Design review of a nanobody against a MerR-type helix-turn-helix protein

The target, an HTH MerR-type domain-containing protein from Bacillota: MYTIKEVSQKLDLSYHTIRYYTDIGLVPPVERDEHNNRLFSEQALNWLQGIKNLKRSGMSIKLLQKYVALCLYGEGTTLDRYDIILKQKEIIAEKLAEVQECADFLASKQRYYEEVLAGKQADRTNPNNW

The starting binder, a 125-residue nanobody: QVQLVESGGGVVQPGRSLRLSCAASGSIDDLIIMGWYRQAPGKQRELVASILEVIDRPNYADSVKGRFTISRDNSKNTMYLQMNSLKPEDTAVYYCYALLLIGSGGKFVGPEPYWGQGTQVTVSS

Here is the predicted structure of the unmutated complex.
């Protein structure tokens, strides 16, 4: 069993985030010790890592709640959960492509300025001189 | 609360068509799945077709693929099941079904299933 401090350290999540996810039903039921402190099993820790990863992929809190609800409902929802994951994979792939385009533009700008600084081409950046 | 009301059942000859409707009263803003189950006499209730709300993806039991089509009209909170090429083995009570995420004040609650009263479909020669 892990304390909230241990979970926070292992998953790089704030105490606030861990409590929030627990309160809104994104985490399986947790045990409490004699002082009412949350205790997390190994399974709960791995689950929380999964929730963190899904949230970072861009899933809204509402979509996460629906996904977890499908998990809790059981075996009849396996295809539904799979389809949610496929949709999210498509969404994050589009975002990855957009970020790559931004990186490519900056790399092009770096090359241009390196040439200007080396005297290999004129500085044509000032729009007043167009 | 949500109430589901089915309509459109009846008695038809094999090879004919029926269209079932399911009207939802109340809020379905937190809908997860909406669909149809059926139960024939002496048999367990089985999934016929469903729609996963978040991606509007239909799913069908193998026994009805290519013959039945599920659809939704969100402006009327109504779901439809178009049943073509009906067979005697399609005879059953058809139940509208909805699975909703139920919560209040930002607190988690589990999924909540809702069922209609059922509508009889009888296919006989």
């Amino acid at each position: 069993m892990y304390t909230i401090k241990e979970v926070s350290q292992k998953l790089d999540l704030s105490y606030h985030t861990i409590r929030y996810y627990t309160d809104i039903g994104l985490v399986p039921p947790v045990e409490r010790d004699e002082h009412n402190n949350r205790l997390f099993s190994e399974q709960a820790l791995n689950w929380l890592q999964g929730i963190k990863n899904l949230k970072r992929s861009g899933m809204s809190i509402k979509l996460l709640q629906k996904y977890v609800a499908l998990c809790l409902y059981g075996e009849g929802t396996t295809l539904d959960r799979y389809d949610i994951i496929l949709k999210q994979k498509e969404i994050i792939a589009e975002k990855l492509a957009e970020v790559q385009e931004c990186a490519d533009f900056l790399a092009s700008k770096q090359r241009y300025y390196e040439e200007v600084l080396a005297g290999k081409q004129a500085d044509r950046t000032n729009p007043n001189n167009w | 609360q949500v109430q589901l009301v089915e309509s459109g059942g009846g008695v038809v000859q094999p090879g004919r068509s029926l269209r079932l409707s399911c009207a939802a009263s109340g809020s379905i803003d937190d809908l997860i799945i909406m669909g149809w189950y059926r139960q024939a006499p002496g048999k367990q209730r089985e999934l016929v077709a469903s729609i996963l709300e978040v991606i509007d993806r239909p799913n069908y039991a193998d026994s009805v693929k290519g013959r039945f089509t599920i659809s939704r009209d969100n402006s009327k909170n109504t779901m439809y099941l178009q049943m073509n090429s009906l067979k005697p083995e399609d005879t059953a009570v058809y139940y509208c079904y909805a699975l909703l995420l139920i919560g209040s004040g930002g607190k988690f609650v589990g999924p909540e299933p809702y069922w209609g009263q059922g509508t009889q479909v009888t296919v006989s020669s």

The site was mostly helical, taking in target residues Thr22 to Gly25 and much of the stretch from Lys62 to Lys87. The binder's CDR1 lay by target Lys62, Lys66 and Leu70, its CDR2 reached Asp80, Asp83, Ile84 and Lys87, and its CDR3 covered Ile24, Gln65, Ala69, Leu72 and Tyr73. Numbering runs sequentially along each chain, not by an antibody scheme. Every structure and outcome here came from computation rather than an assay.

Trial 1. Put simply, D30E with L101V was predicted to leave the binder sticking about as tightly as before. In CDR1, Glu30 kept the salt bridge Asp30 had made with target Lys62, so either acid seemed to serve. In CDR3, the shorter Val101 rested on target Lys66 instead of Gln65. The starting design remained the incumbent.

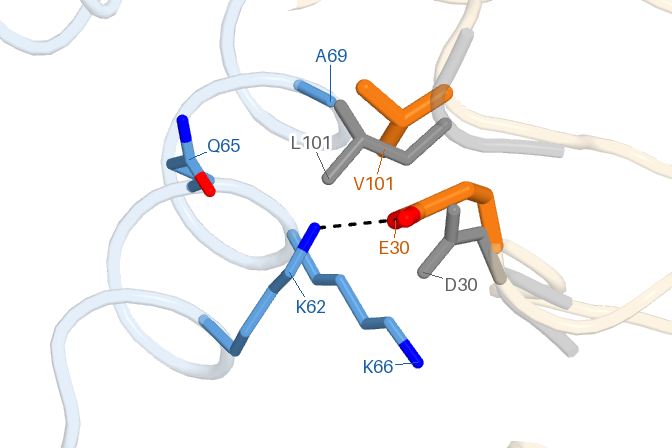
L101V and D30E near target Lys62, Gln65 and Lys66, with old side chains gray, new ones orange and target residues blue. Each close-up shows one of several predicted models, with close polar atoms joined by dashes; the text counts only contacts that most of the models share.

Trial 2. With I32V, V54R and F108Y, the modelled hold on the target loosened sharply. The variant could not be placed reliably and was dropped. Binder Ile32 had lain against target Lys66 and Leu70, and Phe108 against Ile24, Gly25 and Leu72. Binder Val54 had met the hydrophobic target residues Leu63 and Ile84, plausibly a poor home for a long, charged arginine, though no swap was tested alone.

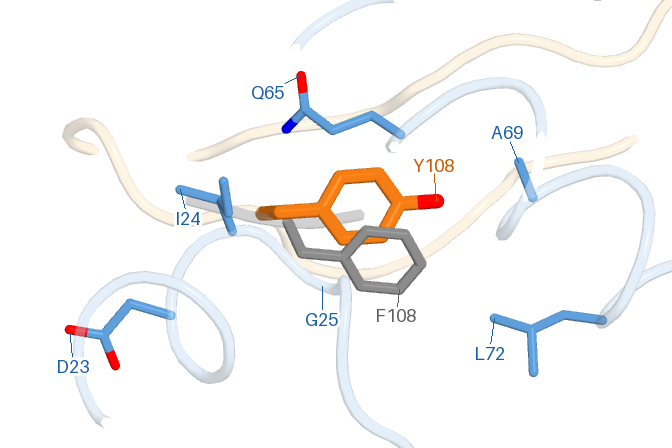
F108Y beside target Asp23, Ile24, Gly25 and Leu72.

Trial 3. Per the model, D30H with R57G probably lowered affinity by a wide margin. No dependable pose emerged, and neither swap was kept. Binder Asp30 had paired with target Lys62, and binder Arg57 with target Asp80 and Asp83. Histidine cannot supply the negative charge, nor glycine the positive one, so lost salt bridges were a likely cause.

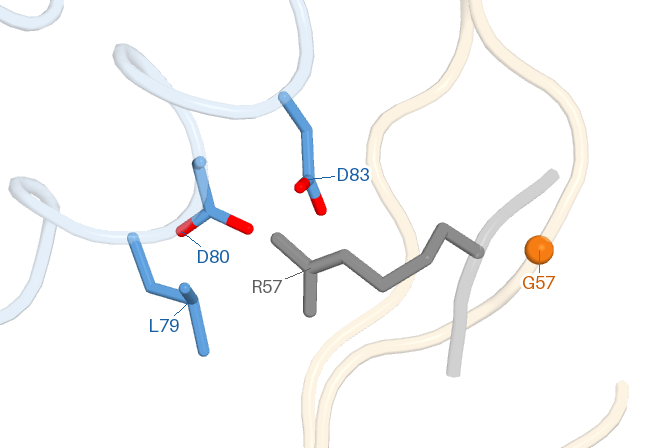
R57G beside target Leu79, Asp80 and Asp83.

Trial 4. Following V54I, Y97H and P111S, predicted affinity decreased relative to the incumbent, which stayed. The variant's position was uncertain, leaving only the old contacts as clues. Binder Ile54 added bulk where valine had met target Leu63 and Ile84. Binder Tyr97 had hydrogen-bonded to target Tyr73, and Pro111 had sat against Ala69, Leu72 and Tyr73, a largely nonpolar patch that may have suited serine poorly.

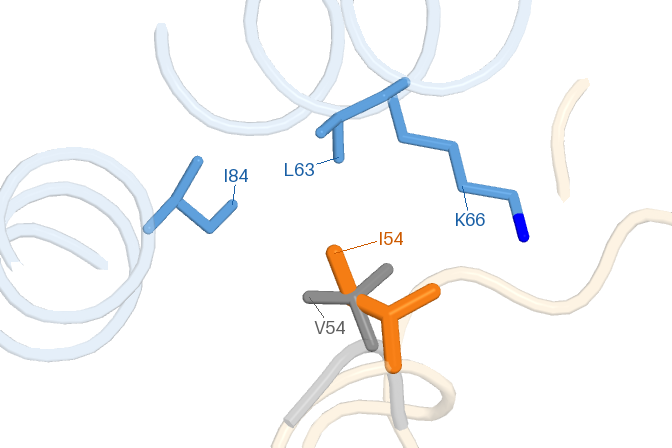
V54I beside target Leu63, Lys66 and Ile84.

Trial 5. I55Q with L99V was predicted to make the binder stick far less tightly. The pair yielded no trustworthy pose and was discarded. Binder Ile55 had leaned on target Asp83 and Lys87, and Leu99 on target Tyr73. Valine may have been too short to reach that ring, or flexible, polar glutamine may have been a poor substitute for compact isoleucine.

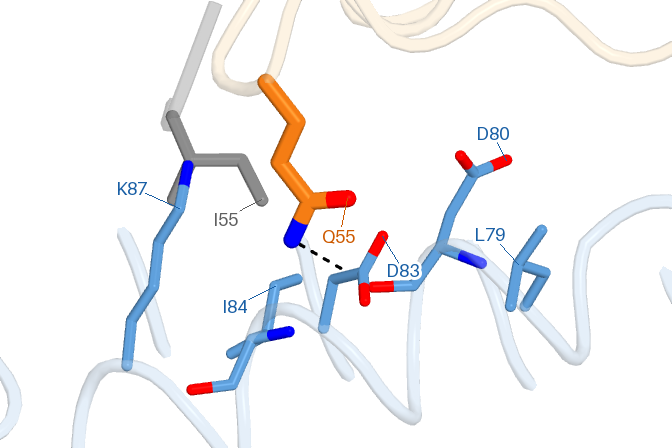
I55Q beside target Asp83, Ile84 and Lys87.

Trial 6. With L52S and R57P, the computed hold became much looser. No credible pose was found, and the incumbent stood. Serine removed the hydrophobic bulk that binder Leu52 had set against target Asp80 and Ile84, while proline removed Arg57's charge and constrained the CDR2 backbone. As in trial 3, losing this arginine accompanied a large drop, but again alongside another swap.

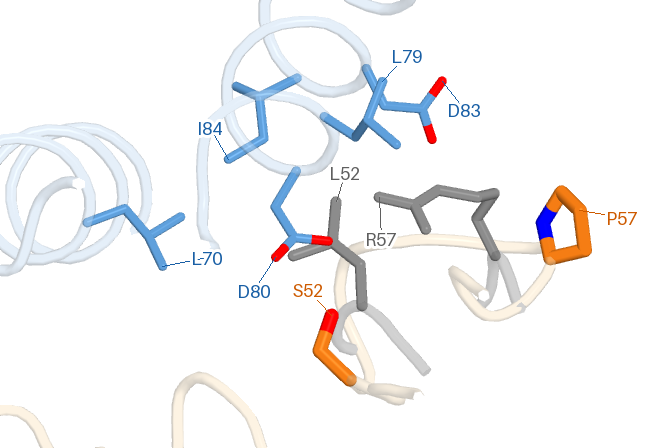
R57P and L52S near target Asp80, Asp83 and Ile84.

Trial 7. Per the model, L31M with L101Y probably did not alter affinity, and the pair was not adopted. Binder position 31 bonded to target Lys66 through its backbone, which methionine preserved. Binder Tyr101 kept leucine's contact with target Gln65 and added hydrogen bonds to that residue and the Ile24 backbone, while binder Ile33 lost touch with target Asp80. The extra bonds brought no net gain.

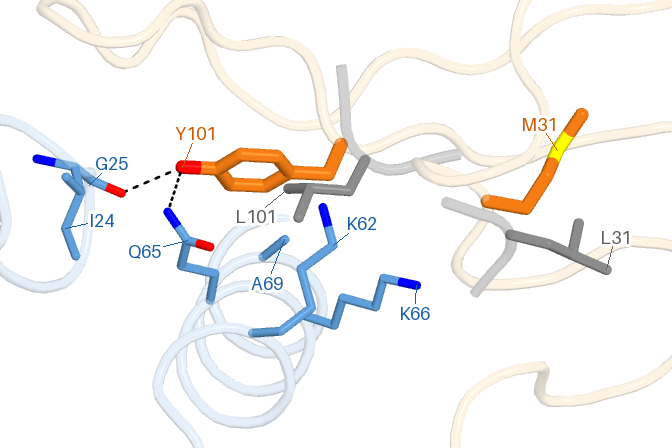
L101Y and L31M near target Ile24, Gln65 and Lys66.

Trial 8. Following I32L and F108Y, predicted affinity was maintained, so the incumbent stayed. Binder Leu32 added target Ala69 to its contacts with Lys66 and Leu70. Binder Tyr108 still met target Gly25 and Leu72, but lacked phenylalanine's contact with Ile24 and its backbone bond to Asp23. That tyrosine was tolerated here pointed toward I32V or V54R as the trouble in trial 2.

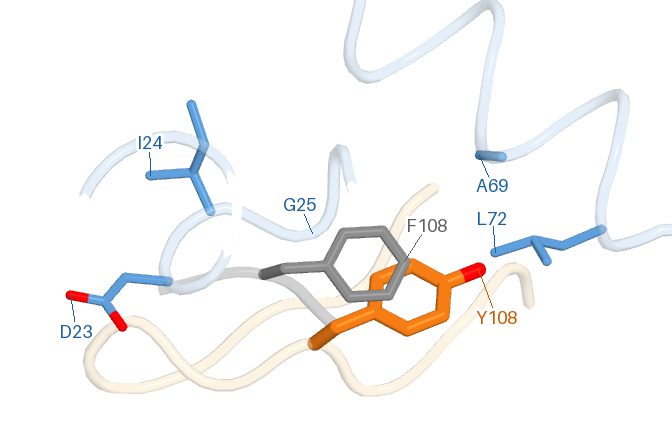
F108Y beside target Asp23, Ile24, Gly25, Ala69 and Leu72.

Trial 9. Put simply, L101A with P113I was predicted to make the binder stick more tightly. Both CDR3 swaps entered the new incumbent. Binder Ala101 touched target Lys66 instead of Gln65, and Ile113 settled against target Tyr73, which proline had only grazed. Binder Tyr97 lost its hydrogen bond to Tyr73, suggesting that bond was dispensable. Better nonpolar cover of the ring may have helped, though neither swap was isolated.

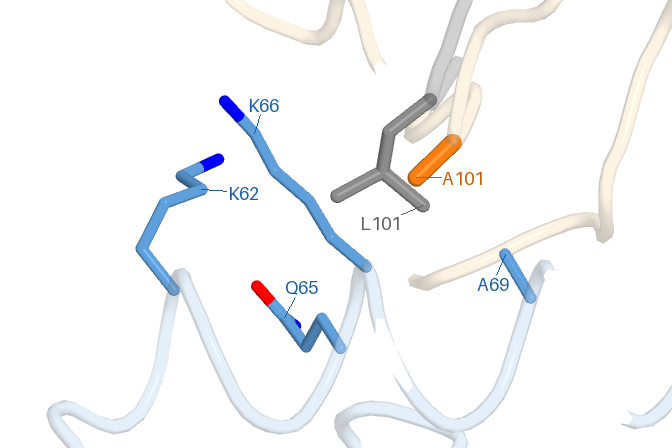
L101A beside target Lys62, Gln65, Lys66 and Ala69.

Trial 10. With I55T, F108V and P111A, the modelled hold tightened, and this variant became the incumbent. Binder Val108 gave up phenylalanine's contact with target Leu72, but reached Gln65 and formed a backbone-to-backbone hydrogen bond with Ile24. Binder Gly106 gained a backbone bond to target Gln65, and Lys107 came against Ile24 and Gly25. Smaller side chains may have let CDR3 sit closer. That apparently outweighed the losses: binder Ala111 no longer reached target Leu72, Thr55 kept only Lys87, Ile33 left Leu70 and Ala101 left Lys66.

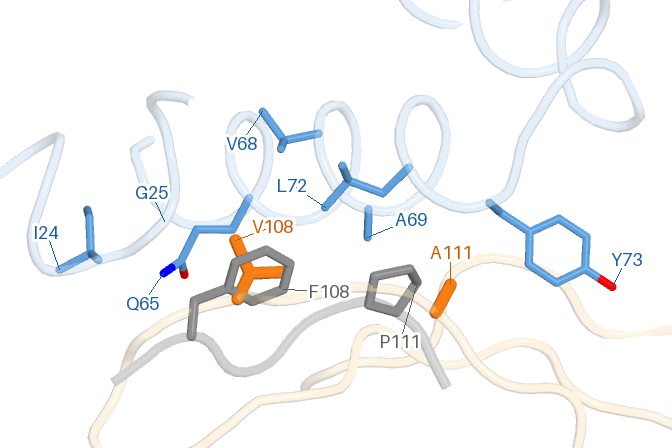
F108V and P111A near target Ile24, Gln65, Ala69, Leu72 and Tyr73.

Trial 11. Per the model, L52F with L99S probably lowered affinity greatly. The variant had no convincing placement and was rejected. Binder Leu52 had rested on target Asp80, where a rigid ring may not have fitted. Serine took away the hydrophobic side chain that binder Leu99 had laid on target Tyr73, echoing the shortening in trial 5.

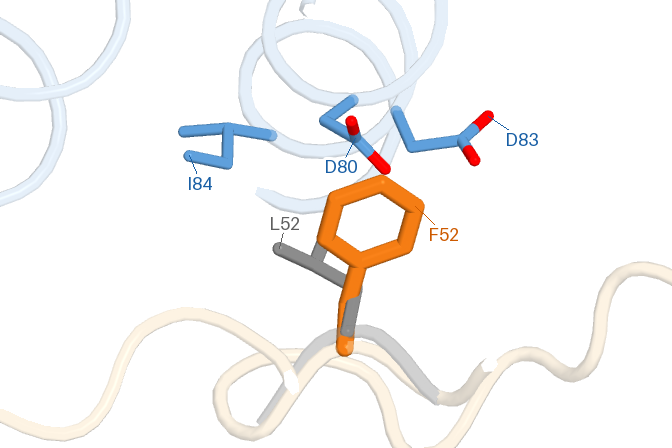
L52F near target Asp80, Asp83 and Ile84, with the variant laid onto the earlier design's pose.

Trial 12. Following T55D and G110R, predicted affinity fell far below that of the incumbent, which was retained. The pose was unresolved. Binder Thr55 had touched target Lys87, but an aspartate there might have been repelled by nearby target Asp83. Binder Gly110 had only skimmed target Ala69 and Leu72, and arginine could have crowded them or disturbed the loop.

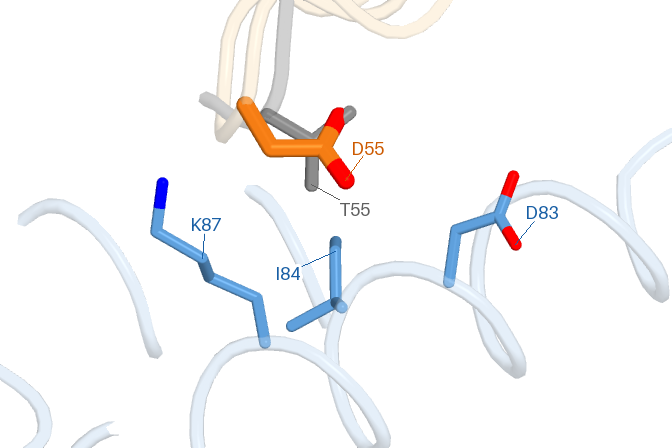
T55D near target Asp83, Ile84 and Lys87, with the variant laid onto the earlier design's pose.

Trial 13. G103A, K107R and V108F were predicted to make the binder stick much less tightly, and were set aside. Binder Phe108 moved onto target Leu26 to Pro29, Trp47, Val68 and Leu72, without valine's backbone bond to Ile24. Binder Gly106 lost its bond to target Gln65, Arg107 and Ala103 made only faint contact, and Ile33 left Asp80. New backbone bonds from binder Gly106 and Val109 to target Asp23 and Gly25 evidently did not compensate. Phenylalanine had served at 108 originally, so the problem may have been its fit in the reshaped loop.

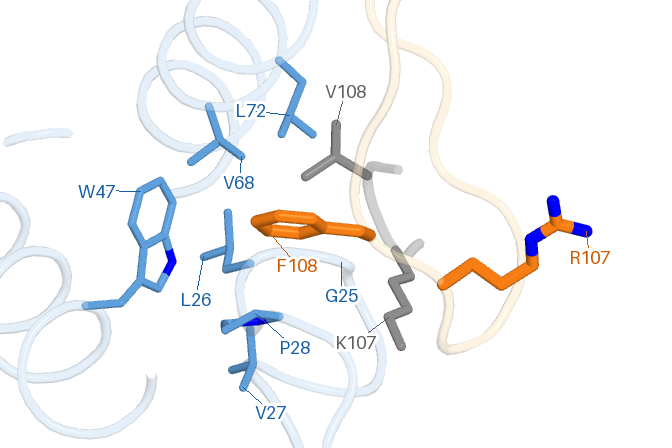
V108F and K107R near target Gly25, Leu26, Trp47 and Leu72, with the old binder laid onto the new pose.

Trial 14. With G106H and V109L, the computed hold was essentially unchanged, and neither swap was carried forward. Binder His106 kept the bond to target Gln65, which needed only the backbone. Binder Leu109, like valine, scarcely brushed target Leu72. Both side chains seemed peripheral.

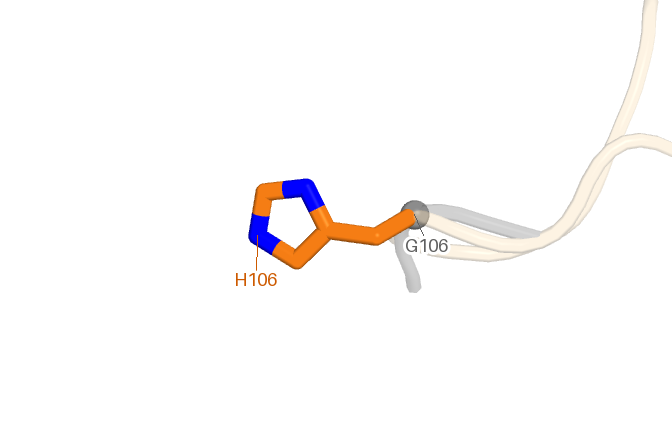
G106H, with no target residue close enough to be drawn.

Trial 15. Per the model, T55R with G106A probably lowered affinity, so the incumbent stood. Binder Ala106 preserved the backbone bond to target Gln65. Binder Arg55 lay against target Asp83 instead of Lys87 but formed no salt bridge. Since position 106 had accepted histidine, the arginine was the likelier cause, perhaps through its length or repulsion from target Lys87.

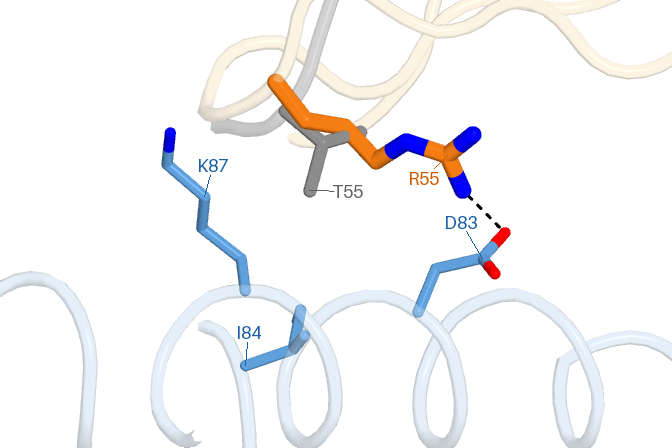
T55R beside target Asp83, Ile84 and Lys87.

Trial 16. Following G103F and K107R, predicted affinity increased over the incumbent, and both swaps were kept. Binder Gly103 had made no lasting contact, whereas Phe103 laid its ring against target Gln65. Binder Arg107 retained target Asp23 and Ile24 but not Gly25, and Val108 additionally reached Val68. The new ring was a plausible source of the gain, though it was not tested alone. K107R by itself now seemed unlikely to explain trial 13.

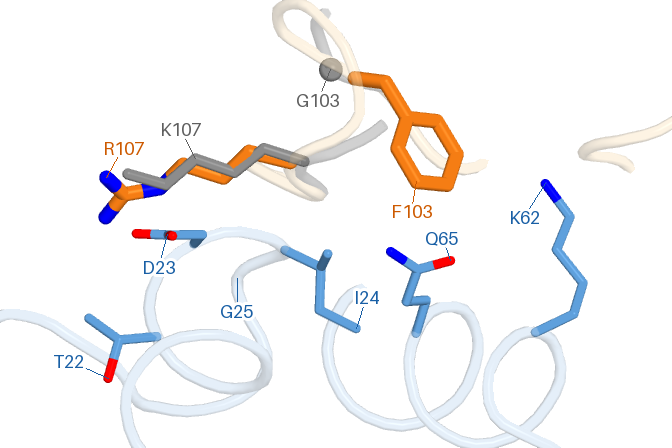
K107R and G103F near target Asp23, Ile24, Gly25 and Gln65.

Trial 17. Put simply, L31I with V108I was predicted to leave the binder sticking much as before, and the incumbent remained. Binder Ile31 kept the backbone bond to target Lys66. Binder Ile108 reproduced valine's bond to target Ile24 and its contacts with Gly25, Gln65, Val68 and Ala69, while Arg107 regained Gly25. The site appeared to accept an extra carbon without rewarding it.

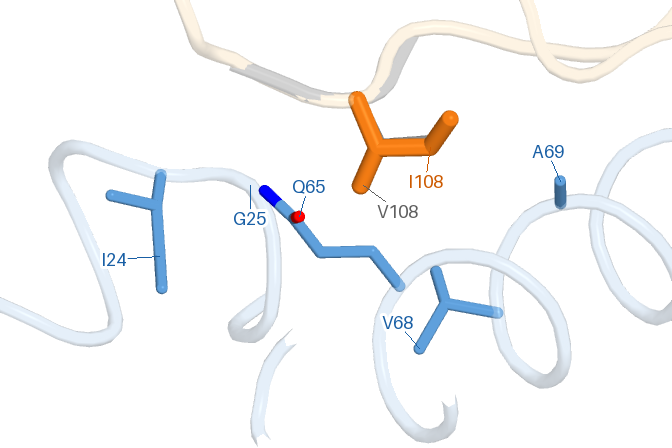
V108I beside target Ile24, Gly25, Gln65, Val68 and Ala69.

Trial 18. With D30E, N59M and I113V, the modelled hold stayed about the same, and the swaps were not adopted. Binder Glu30 again paired with target Lys62, and Met59 reached Leu79 and Asp80, where asparagine had barely met Leu79. Position 113 by then only grazed target Tyr73 with either residue. Binder Ile33 also regained target Leu70, Leu52 touched Asp83 and Thr55 hydrogen-bonded to it. The contacts did not explain why no gain followed.

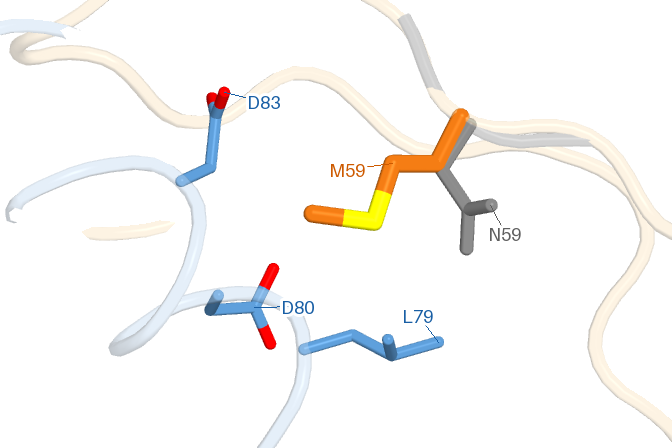
N59M beside target Leu79, Asp80 and Asp83.

The best design was that of trial 16, carrying I55T, L101A, G103F, K107R, F108V, P111A and P113I. Its predicted binding was far better than that of the starting design, with moderate confidence in the modelled interface.

Its sequence: QVQLVESGGGVVQPGRSLRLSCAASGSIDDLIIMGWYRQAPGKQRELVASILEVTDRPNYADSVKGRFTISRDNSKNTMYLQMNSLKPEDTAVYYCYALLAIFSGGRVVGAEIYWGQGTQVTVSS

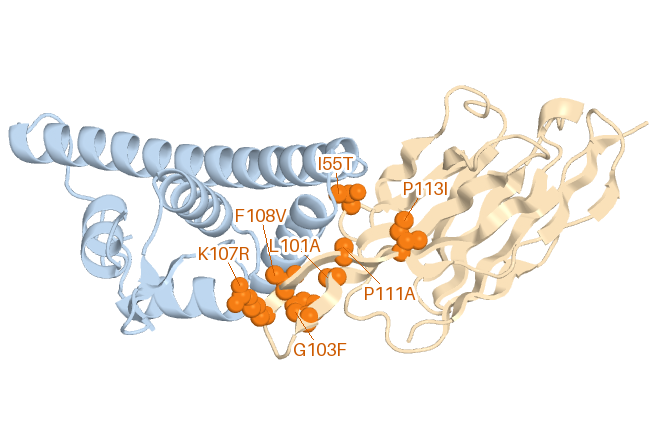
The whole final complex, with the target pale blue, the binder pale orange and side chains that differ from the start as orange spheres.

Since swaps always came in groups, the preferences at single positions are inferences. In CDR1 and CDR2, the predictions favored keeping complementary charges: an acid at binder position 30 for target Lys62, Glu53 for Lys66 (never varied) and Arg57 for Asp83. Between these they favored aliphatic side chains, with isoleucine or leucine at 32 against target Lys66 and Leu70, leucine at 52 against Asp80 and Ile84, and valine at 54 against Leu63 and Ile84. Position 55 did best with a compact, uncharged residue beside target Lys87.

In CDR3, the predictions favored binder Leu99 on target Tyr73, alanine at 101 and 111, an aromatic ring at 103 on Gln65, and a long basic side chain at 107 along Asp23 and Ile24. Valine or isoleucine at 108 suited the surface formed by target Gly25, Gln65, Val68 and Ala69, with its backbone bonded to Ile24. Binder positions 31 and 106 worked through their backbones and tolerated substitution.

The predictions disfavored variants that removed binder Arg57, shortened Leu99, replaced Leu52 or Val54, put a charge at 55 or 110, or returned phenylalanine to 108 in the reshaped loop. Added contacts alone did not reliably raise predicted affinity.